# An antibody interface with a DUF2187 domain-containing protein

The target was a DUF2187 domain-containing protein, of which the sequence below may be a single domain. The site comprised a long loop and a neighbouring patch of strands and turns, and the binder was an antibody Fv with a heavy chain (HC) and a light chain (LC).

Target sequence: MKIIKLYADEHGVFSVGESVGFSSRIVFEINEYDEFYEVRYSNSKLVSHINKTYVFRVDLMEED

Starting Fv: VH: QVQLKESGPGLVAPSQSLSITCTVSGFPLSDYIVHWVRQPPGKGLEWLGVIETFGGKYYNSALMSRVSISKDNSKSQVFLKMKSLQTDDTAMYYCARFQHSPGSRLKGIDYWGQGTSVTVSS VL: QAVVTQESALTTSPGETVTLTCRSSTGAITEDNFPNWVQEKPDHLFTGLIGGTINRFPGVPARFSGSLIGDKAALTITGAQTEDEAIYFCALPNDDVMVFGGGTKLTVL

The two are predicted to dock like this:
């Protein structure tokens, strides 16, 4: 199971392969940890940690 | 029909605060991103900030200590607040809708309000 | 802070093709930068033309087209009309901010 989409209050919607909201950052991958989701981007060295308290929906996809 | 309309005070004394309301119609505010932009007399556009569909907010770093953006989806209103105004804050102030479709690369500002004039003067 | 640079002014004639350009101080503009084009007509009438490099917003005349030329974004008006006399702004999302260019004044004589 791979996270493909993350819905977070105040932070926005993170979809693998797409930009976040109006920003130019393209989501590369989303990883789950104990207290947060980690978001990594293909075109930025920024790593975002989204606290699970903001997250109200996570979409997963079966891997090939 | 998509419309955005700014309403502000017109004249503001130096050091006072500014509040502008953007009232939108023809689209659900909960589904769209709204930017605030200003244009000083005879100058180009200066981005002030943005409020995203889920309430995330980003501001121009030079102004972020003085600017606050909020919205009320049920009233179709977006609010701009600025504090500690000075004469160089005199400008036309605009709200603008940001188009972003899932899975699409159509991404940008499509509709603008008519603007509201704000003059900071004694 | 990124700086977005445009020609200050251009002059064309009705029926001619004119191309406006937009350059970023942070590097080459790509489709992942989502360049926007905005038109300002007299009395502060602003209209979005192009979002995301090539994508015209609904209702924008087909004579307006967007592209990438080398490391710049470009707006081309094919068959310019007198009503196209306006100021044209390029805008780029750059991380979590939006950066506007200085605008190009297009004169159609």
């Amino acid at each position: 199971m791979k996270i493909i989409k993350l819905y977070a209050d105040e932070h926005g919607v993170f979809s693998v392969g797409e930009s976040v909201g109006f920003s130019s950052r393209i989501v590369f991958e989303i990883n789950e940890y104990d207290e947060f989701y980690e978001v990594r981007y293909s075109n930025s060295k920024l790593v975002s940690h989204i606290n699970k308290t903001y997250v109200f929906r996570v979409d997963l996809m079966e891997e090939d | 029909q998509v419309q955005l309309k700014e309403s502000g005070p017109g004249l503001v004394a130096p050091s006072q605060s500014l509040s502008i309301t953007c009232t939108v119609s023809g689209f659900p505010l909960s589904d769209y991103i709204v930017h605030w932009v200003r244009q000083p007399p005879g100058k180009g556009l200066e981005w002030l900030g943005v409020i995203e569909t889920f309430g995330g907010k980003y501001y121009n770093s030079a102004l972020m200590s003085r600017v606050s953006i909020s919205k009320d989806n049920s009233k179709s209103q977006v609010f701009l607040k600025m504090k500690s105004l000075q004469t160089d804050d005199t400008a036309m102030y605009y709200c603008a809708r940001f188009q972003h479709s899932p899975g699409s690369r159509l991404k940008g500002i499509d509709y603008w309000g008519q603007g509201t004039s704000v003059t900071v003067s004694s | 802070q990124a700086v977005v640079t445009q020609e200050s002014a251009l002059t064309t004639s009705p029926g001619e093709t004119v191309t406006l350009t937009c350059r970023s101080s942070t590097g080459a503009i790509t489709e992942d930068n989502f360049p926007n084009w905005v038109q300002e007509k007299p009395d502060h009438l602003f209209t979005g033309l192009i979002g995301g490099t090539i994508n015209r917003f609904p209702g924008v005349p087909a004579r307006f087209s967007g592209s990438l030329i080398g490391d710049k974004a470009a707006l081309t008006i094919t068959g310019a009309q007198t009503e196209d006399e306006a100021i044209y702004f390029c805008a780029l999302p750059n991380d979590d901010v939006m950066v506007f260019g200085g605008g190009t004044k297009l004169t159609v004589l």

All structures and outcomes were computational predictions, with nothing measured in a laboratory. Numbering is sequential along each chain. Each mutant was compared with the baseline, the best design up to that point.

## CDR-H2 and the target's Glu10 turn

The first mutant, HC G56N, replaced a CDR-H2 glycine that only grazed target Glu10. It came out ahead in the prediction and became the baseline. The asparagine lay against target Glu10 and His11 and hydrogen-bonded to the His11 backbone, while LC Met98 gained contact with target Phe22. The added side chain probably covered surface that glycine had left unused.

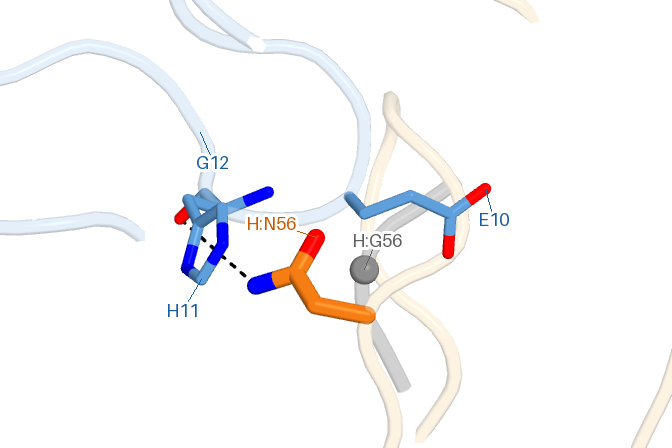
HC G56N near target Glu10, His11 and Gly12, with the old side chain gray, the new one orange and target residues blue. The close-ups each come from a single predicted structure, whose polar contacts are dashed; a bond that most other predictions lack is treated as absent in the text.

HC G55Q altered the adjacent glycine, also in marginal contact with target Glu10. It was predicted to be neutral and was not kept. Glutamine hardly engaged Glu10 either, suggesting that this position offered little to grip.

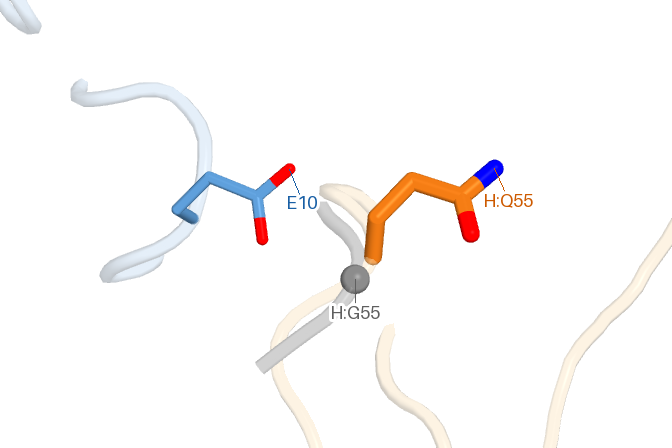
HC G55Q near target Glu10.

## Target Phe22 and the neighbouring strands

In CDR-H3, HC F98D replaced a ring that rested against target Phe22. The mutant ranked worse and was discarded. Aspartate scarcely reached Phe22, and HC Lys107 lost both its packing there and its hydrogen bond to the target Ser23 backbone. A short, charged side chain was presumably a poor partner for an aromatic ring.

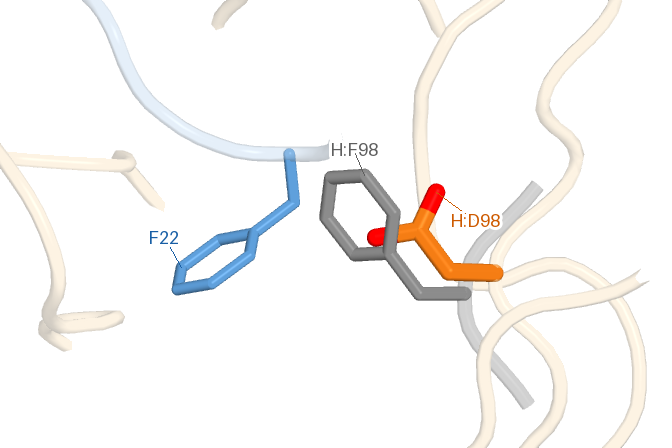
HC F98D beside target Phe22.

HC K107F changed the CDR-H3 lysine, which lay against target Phe22 and hydrogen-bonded to Ser19 and the backbones of Gly21, Phe22 and Ser23. The substitution was predicted to be deleterious and was dropped. Phenylalanine touched Ser19 and Phe22 but made no hydrogen bonds, the likely cause of the decline. The bonds from HC Gly103 to target Glu18 and from LC Asp95 to target Ser24 also disappeared.

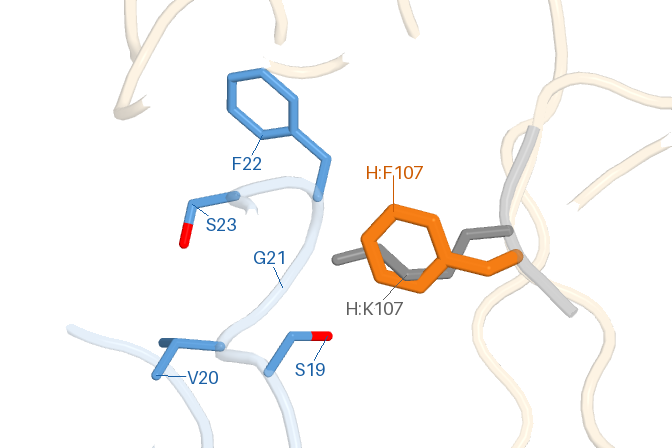
HC K107F with the target loop from Ser19 to Ser23.

HC F54L exchanged a CDR-H2 phenylalanine that contacted target Asp9, Gly12, Val13 and Phe56 and shared a main-chain hydrogen bond with Glu10. It was predicted to be beneficial and joined G56N in the baseline. Leucine kept all these contacts except Asp9, while HC His100 ceased to pack against target Gly21. The smaller hydrophobic group may have fitted the strands more comfortably, although the contacts alone did not explain the gain.

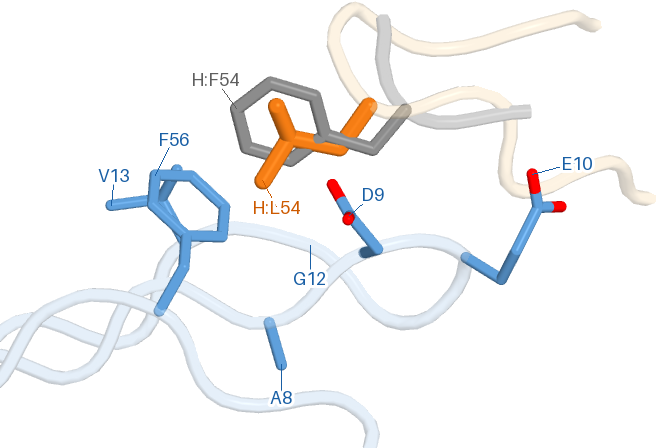
HC F54L among target Ala8, Asp9, Glu10, Gly12, Val13 and Phe56.

HC K107M returned to the lysine, which in this baseline touched target Phe22 and hydrogen-bonded to Ser19 and the Gly21 and Ser23 backbones. The mutant came out behind in the prediction, so lysine stayed. Methionine only brushed Ser19 and Gly21, although HC His100 formed hydrogen bonds to both. Together with K107F, this implied that the loop favored lysine's hydrogen-donating ammonium group over nonpolar bulk.

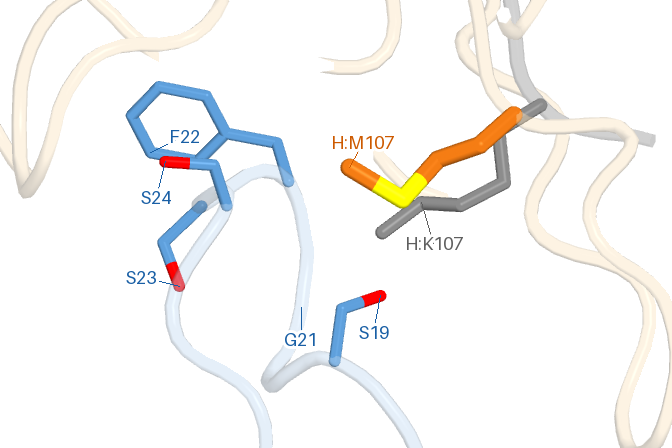
HC K107M with target Ser19 and Gly21 to Ser24.

HC E52Y replaced a CDR-H2 glutamate that sat against target Gly21 and Phe22 and hydrogen-bonded to the Phe22 backbone. It ranked far worse and was rejected. The complex could not be modelled with confidence, leaving the tyrosine's contacts unknown. Its ring may have been too bulky for a position so close to the target's main chain.

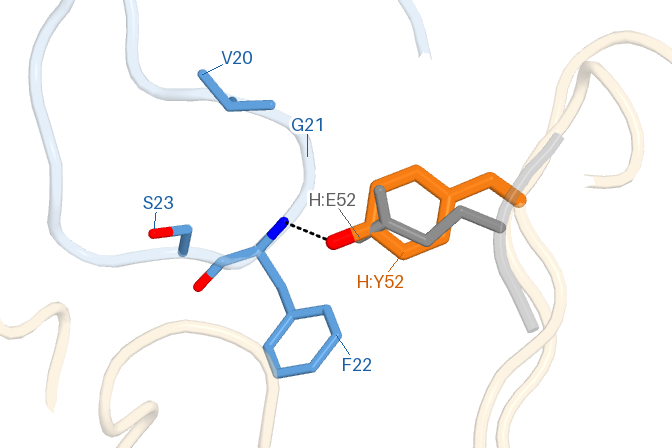
HC E52Y with target Val20 to Ser23.

HC N56E altered the asparagine that contacted target Glu10 and His11 and bonded to the His11 backbone. The substitution was predicted to be severely damaging and was not retained. Glutamate still touched both residues but lacked the hydrogen bond, and HC Glu52 lost its packing against target Phe22. Repulsion from target Glu10, and perhaps Asp9, was a plausible cause.

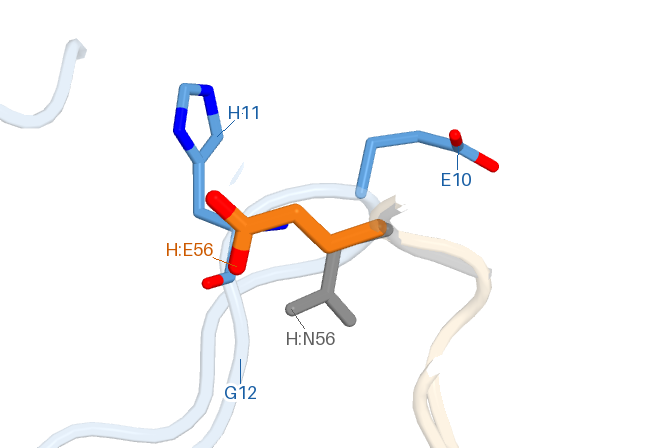
HC N56E beside target Glu10, His11 and Gly12.

HC N56K put a positive charge in place of the same asparagine, beside target Glu10 and His11. It was predicted to be tolerated, leaving the baseline unchanged. Lysine contacted both residues without the hydrogen bond, and HC Glu52 no longer packed against target Gly21. The bond therefore seemed dispensable, and the three substitutions at this position suggested a preference for filling the space without negative charge.

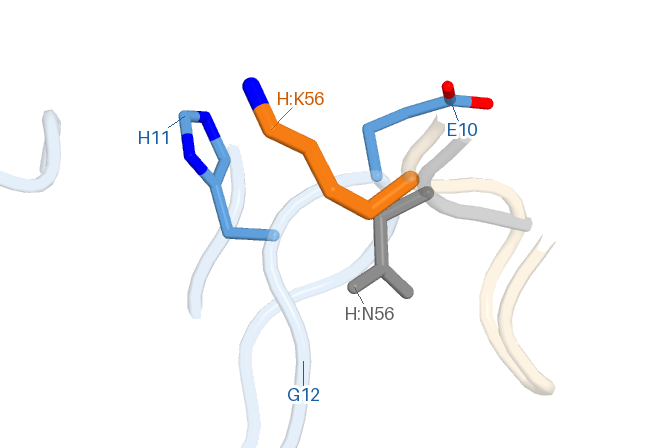
HC N56K beside target Glu10, His11 and Gly12.

## The light chain against target Ser24 to Ile26

LC D96E lengthened a CDR-L3 aspartate that formed a salt bridge with target Arg25. The mutant ranked worse and was set aside. The bridge survived, but LC Asp95 lost its hydrogen bond to target Ser24, and HC Glu52 its packing against target Gly21. Since charge was conserved, the extra methylene may have disturbed the fit.

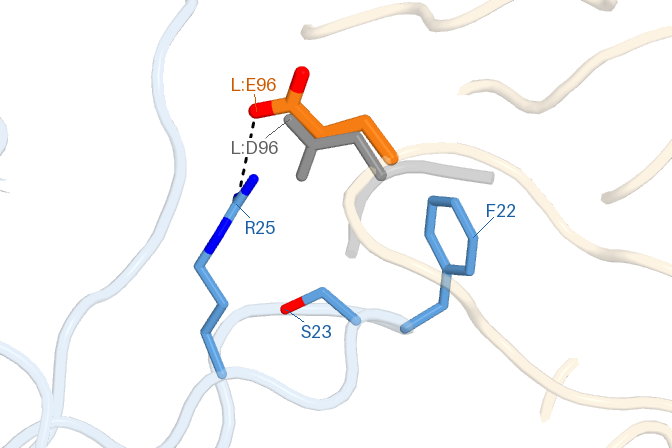
LC D96E with target Phe22, Ser23 and Arg25.

In CDR-L1, LC D32S changed an aspartate lying against target Ile26. It ranked about level with the baseline and was not adopted. Serine preserved the contact, so the charge appeared unnecessary. Elsewhere, HC His100 gained packing and a hydrogen bond at target Gly21, while HC Lys107 lost its packing against target Phe22 and its bond to Ser23.

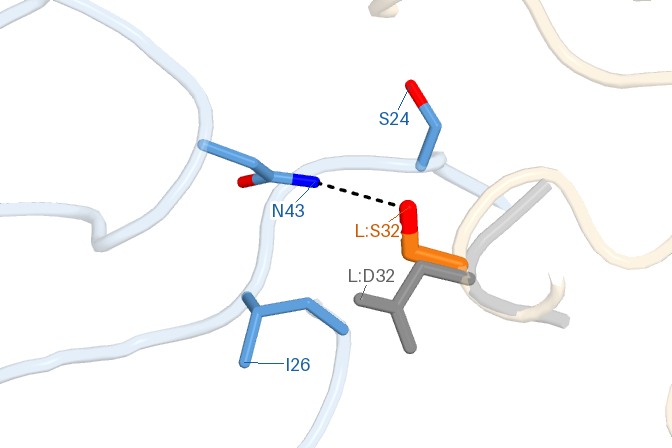
LC D32S with target Ser24, Ile26 and Asn43.

LC D95H replaced a CDR-L3 aspartate that leaned on target Arg25, formed a salt bridge with it and bonded through its own backbone to Ser24. It was predicted to be deleterious and went no further. Histidine kept the packing and added a main-chain hydrogen bond with Ser24, but these apparently did not compensate for the missing salt bridge.

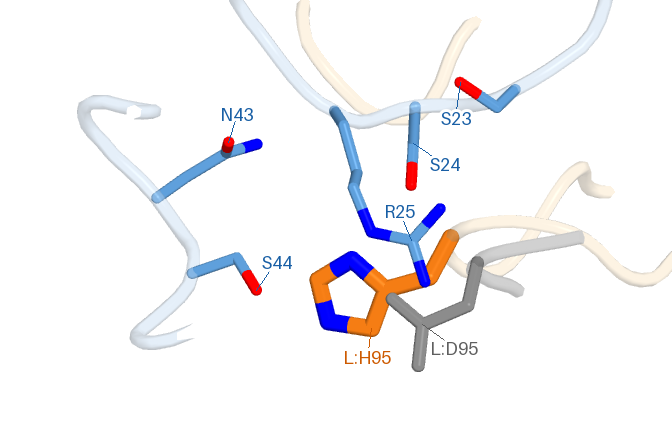
LC D95H with target Ser23 to Arg25, Asn43 and Ser44.

## The CDR3 margins and the target's Val13 patch

HC G103H added a side chain to a CDR-H3 glycine whose backbone hydrogen-bonded to target Glu18. The effect was predicted to be neutral, and glycine remained. Histidine made no consistent contact with the target, which suggested that the Glu18 bond contributed little.

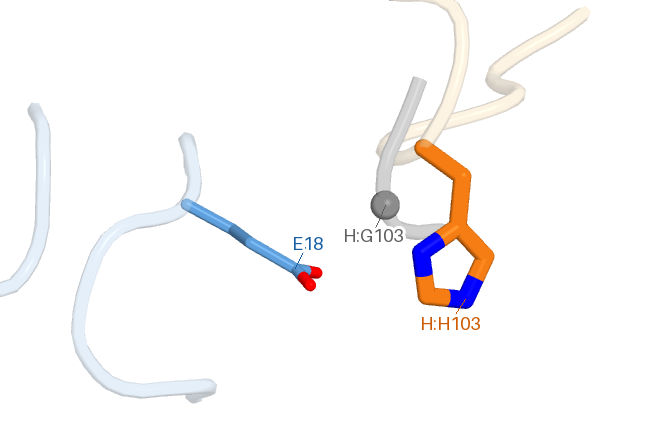
HC G103H near target Glu18.

LC V97M changed a CDR-L3 valine in glancing contact with target Phe22. It was predicted to be advantageous and entered the baseline. Methionine likewise only skimmed Phe22. HC Glu52 lost its packing on that residue, and LC Asp95 lost its bond to target Ser24 and its packing against Arg25. These contacts did not account for the improvement.

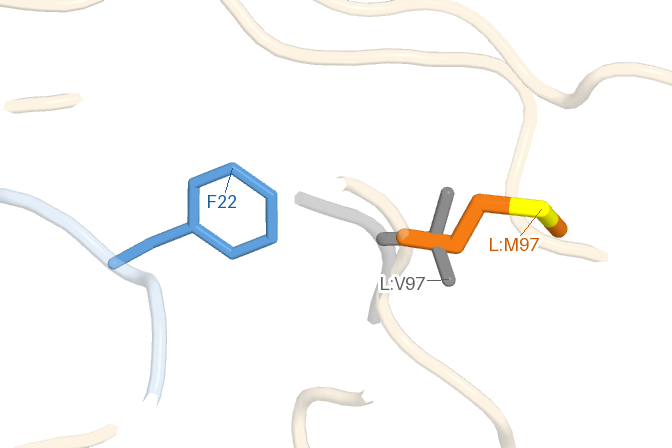
LC V97M near target Phe22.

HC L54S replaced the leucine that covered target Gly12, Val13 and Phe56 and shared a main-chain bond with Glu10. The mutant came out far behind in the prediction and was discarded. Serine lost those interactions and merely grazed Glu10, His11 and Gly12. Packing also shifted elsewhere: HC Asn56 lost it at target Glu10 and LC Pro93 at target Ser24, while HC Ile33 and Glu52 gained it at target Phe22. Given that phenylalanine and leucine both supported the main-chain bond, a hydrophobic side chain probably held CDR-H2 against the strands.

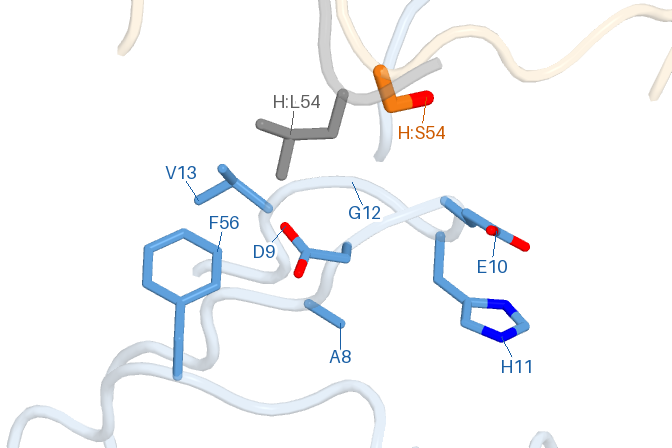
HC L54S with target Ala8 to Val13 and Phe56.

## The interface as a whole

The best design combined HC G56N + F54L with LC V97M. It ranked far better than the starting Fv, and its interface was predicted with confidence.

Final Fv: VH: QVQLKESGPGLVAPSQSLSITCTVSGFPLSDYIVHWVRQPPGKGLEWLGVIETLGNKYYNSALMSRVSISKDNSKSQVFLKMKSLQTDDTAMYYCARFQHSPGSRLKGIDYWGQGTSVTVSS VL: QAVVTQESALTTSPGETVTLTCRSSTGAITEDNFPNWVQEKPDHLFTGLIGGTINRFPGVPARFSGSLIGDKAALTITGAQTEDEAIYFCALPNDDMMVFGGGTKLTVL

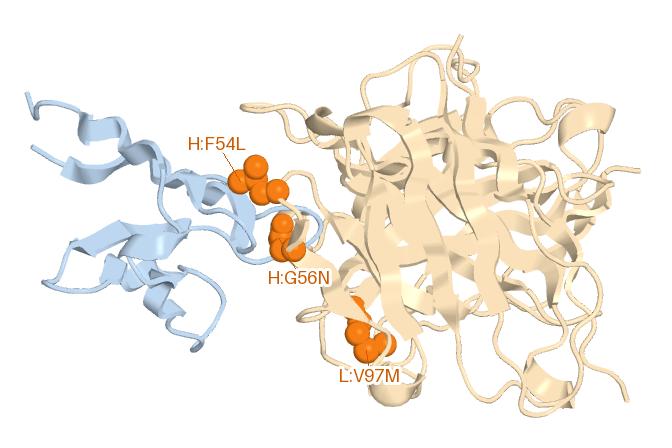
The final complex, with the target pale blue, the binder pale orange and side chains that differ from the start as orange spheres.

The predictions favored a binder that enclosed target Phe22 in largely aromatic and nonpolar residues: HC His35, Trp47, Val50, Tyr58 and Phe98, with LC Pro93 and Met98. Of these, only HC Phe98 was varied. Along the same target loop, they favored HC Glu52 and Lys107 as backbone hydrogen-bond partners, and aspartates at LC 95 and 96 near target Arg25, although only Asp96 retained its salt bridge in the final model.

On the strands, the preferred residues were a hydrophobic one at HC 54, with leucine ahead of phenylalanine, and asparagine or lysine at HC 56. Methionine was favored at LC 97 for unclear reasons, while HC 55, HC 103 and LC 32 each tolerated the one substitution tried. The predictions argued against an acid at HC 56 or 98, a small polar residue at HC 54, a bulky ring at HC 52, a nonpolar residue at HC 107, loss of the acid at LC 95 and a longer acid at LC 96.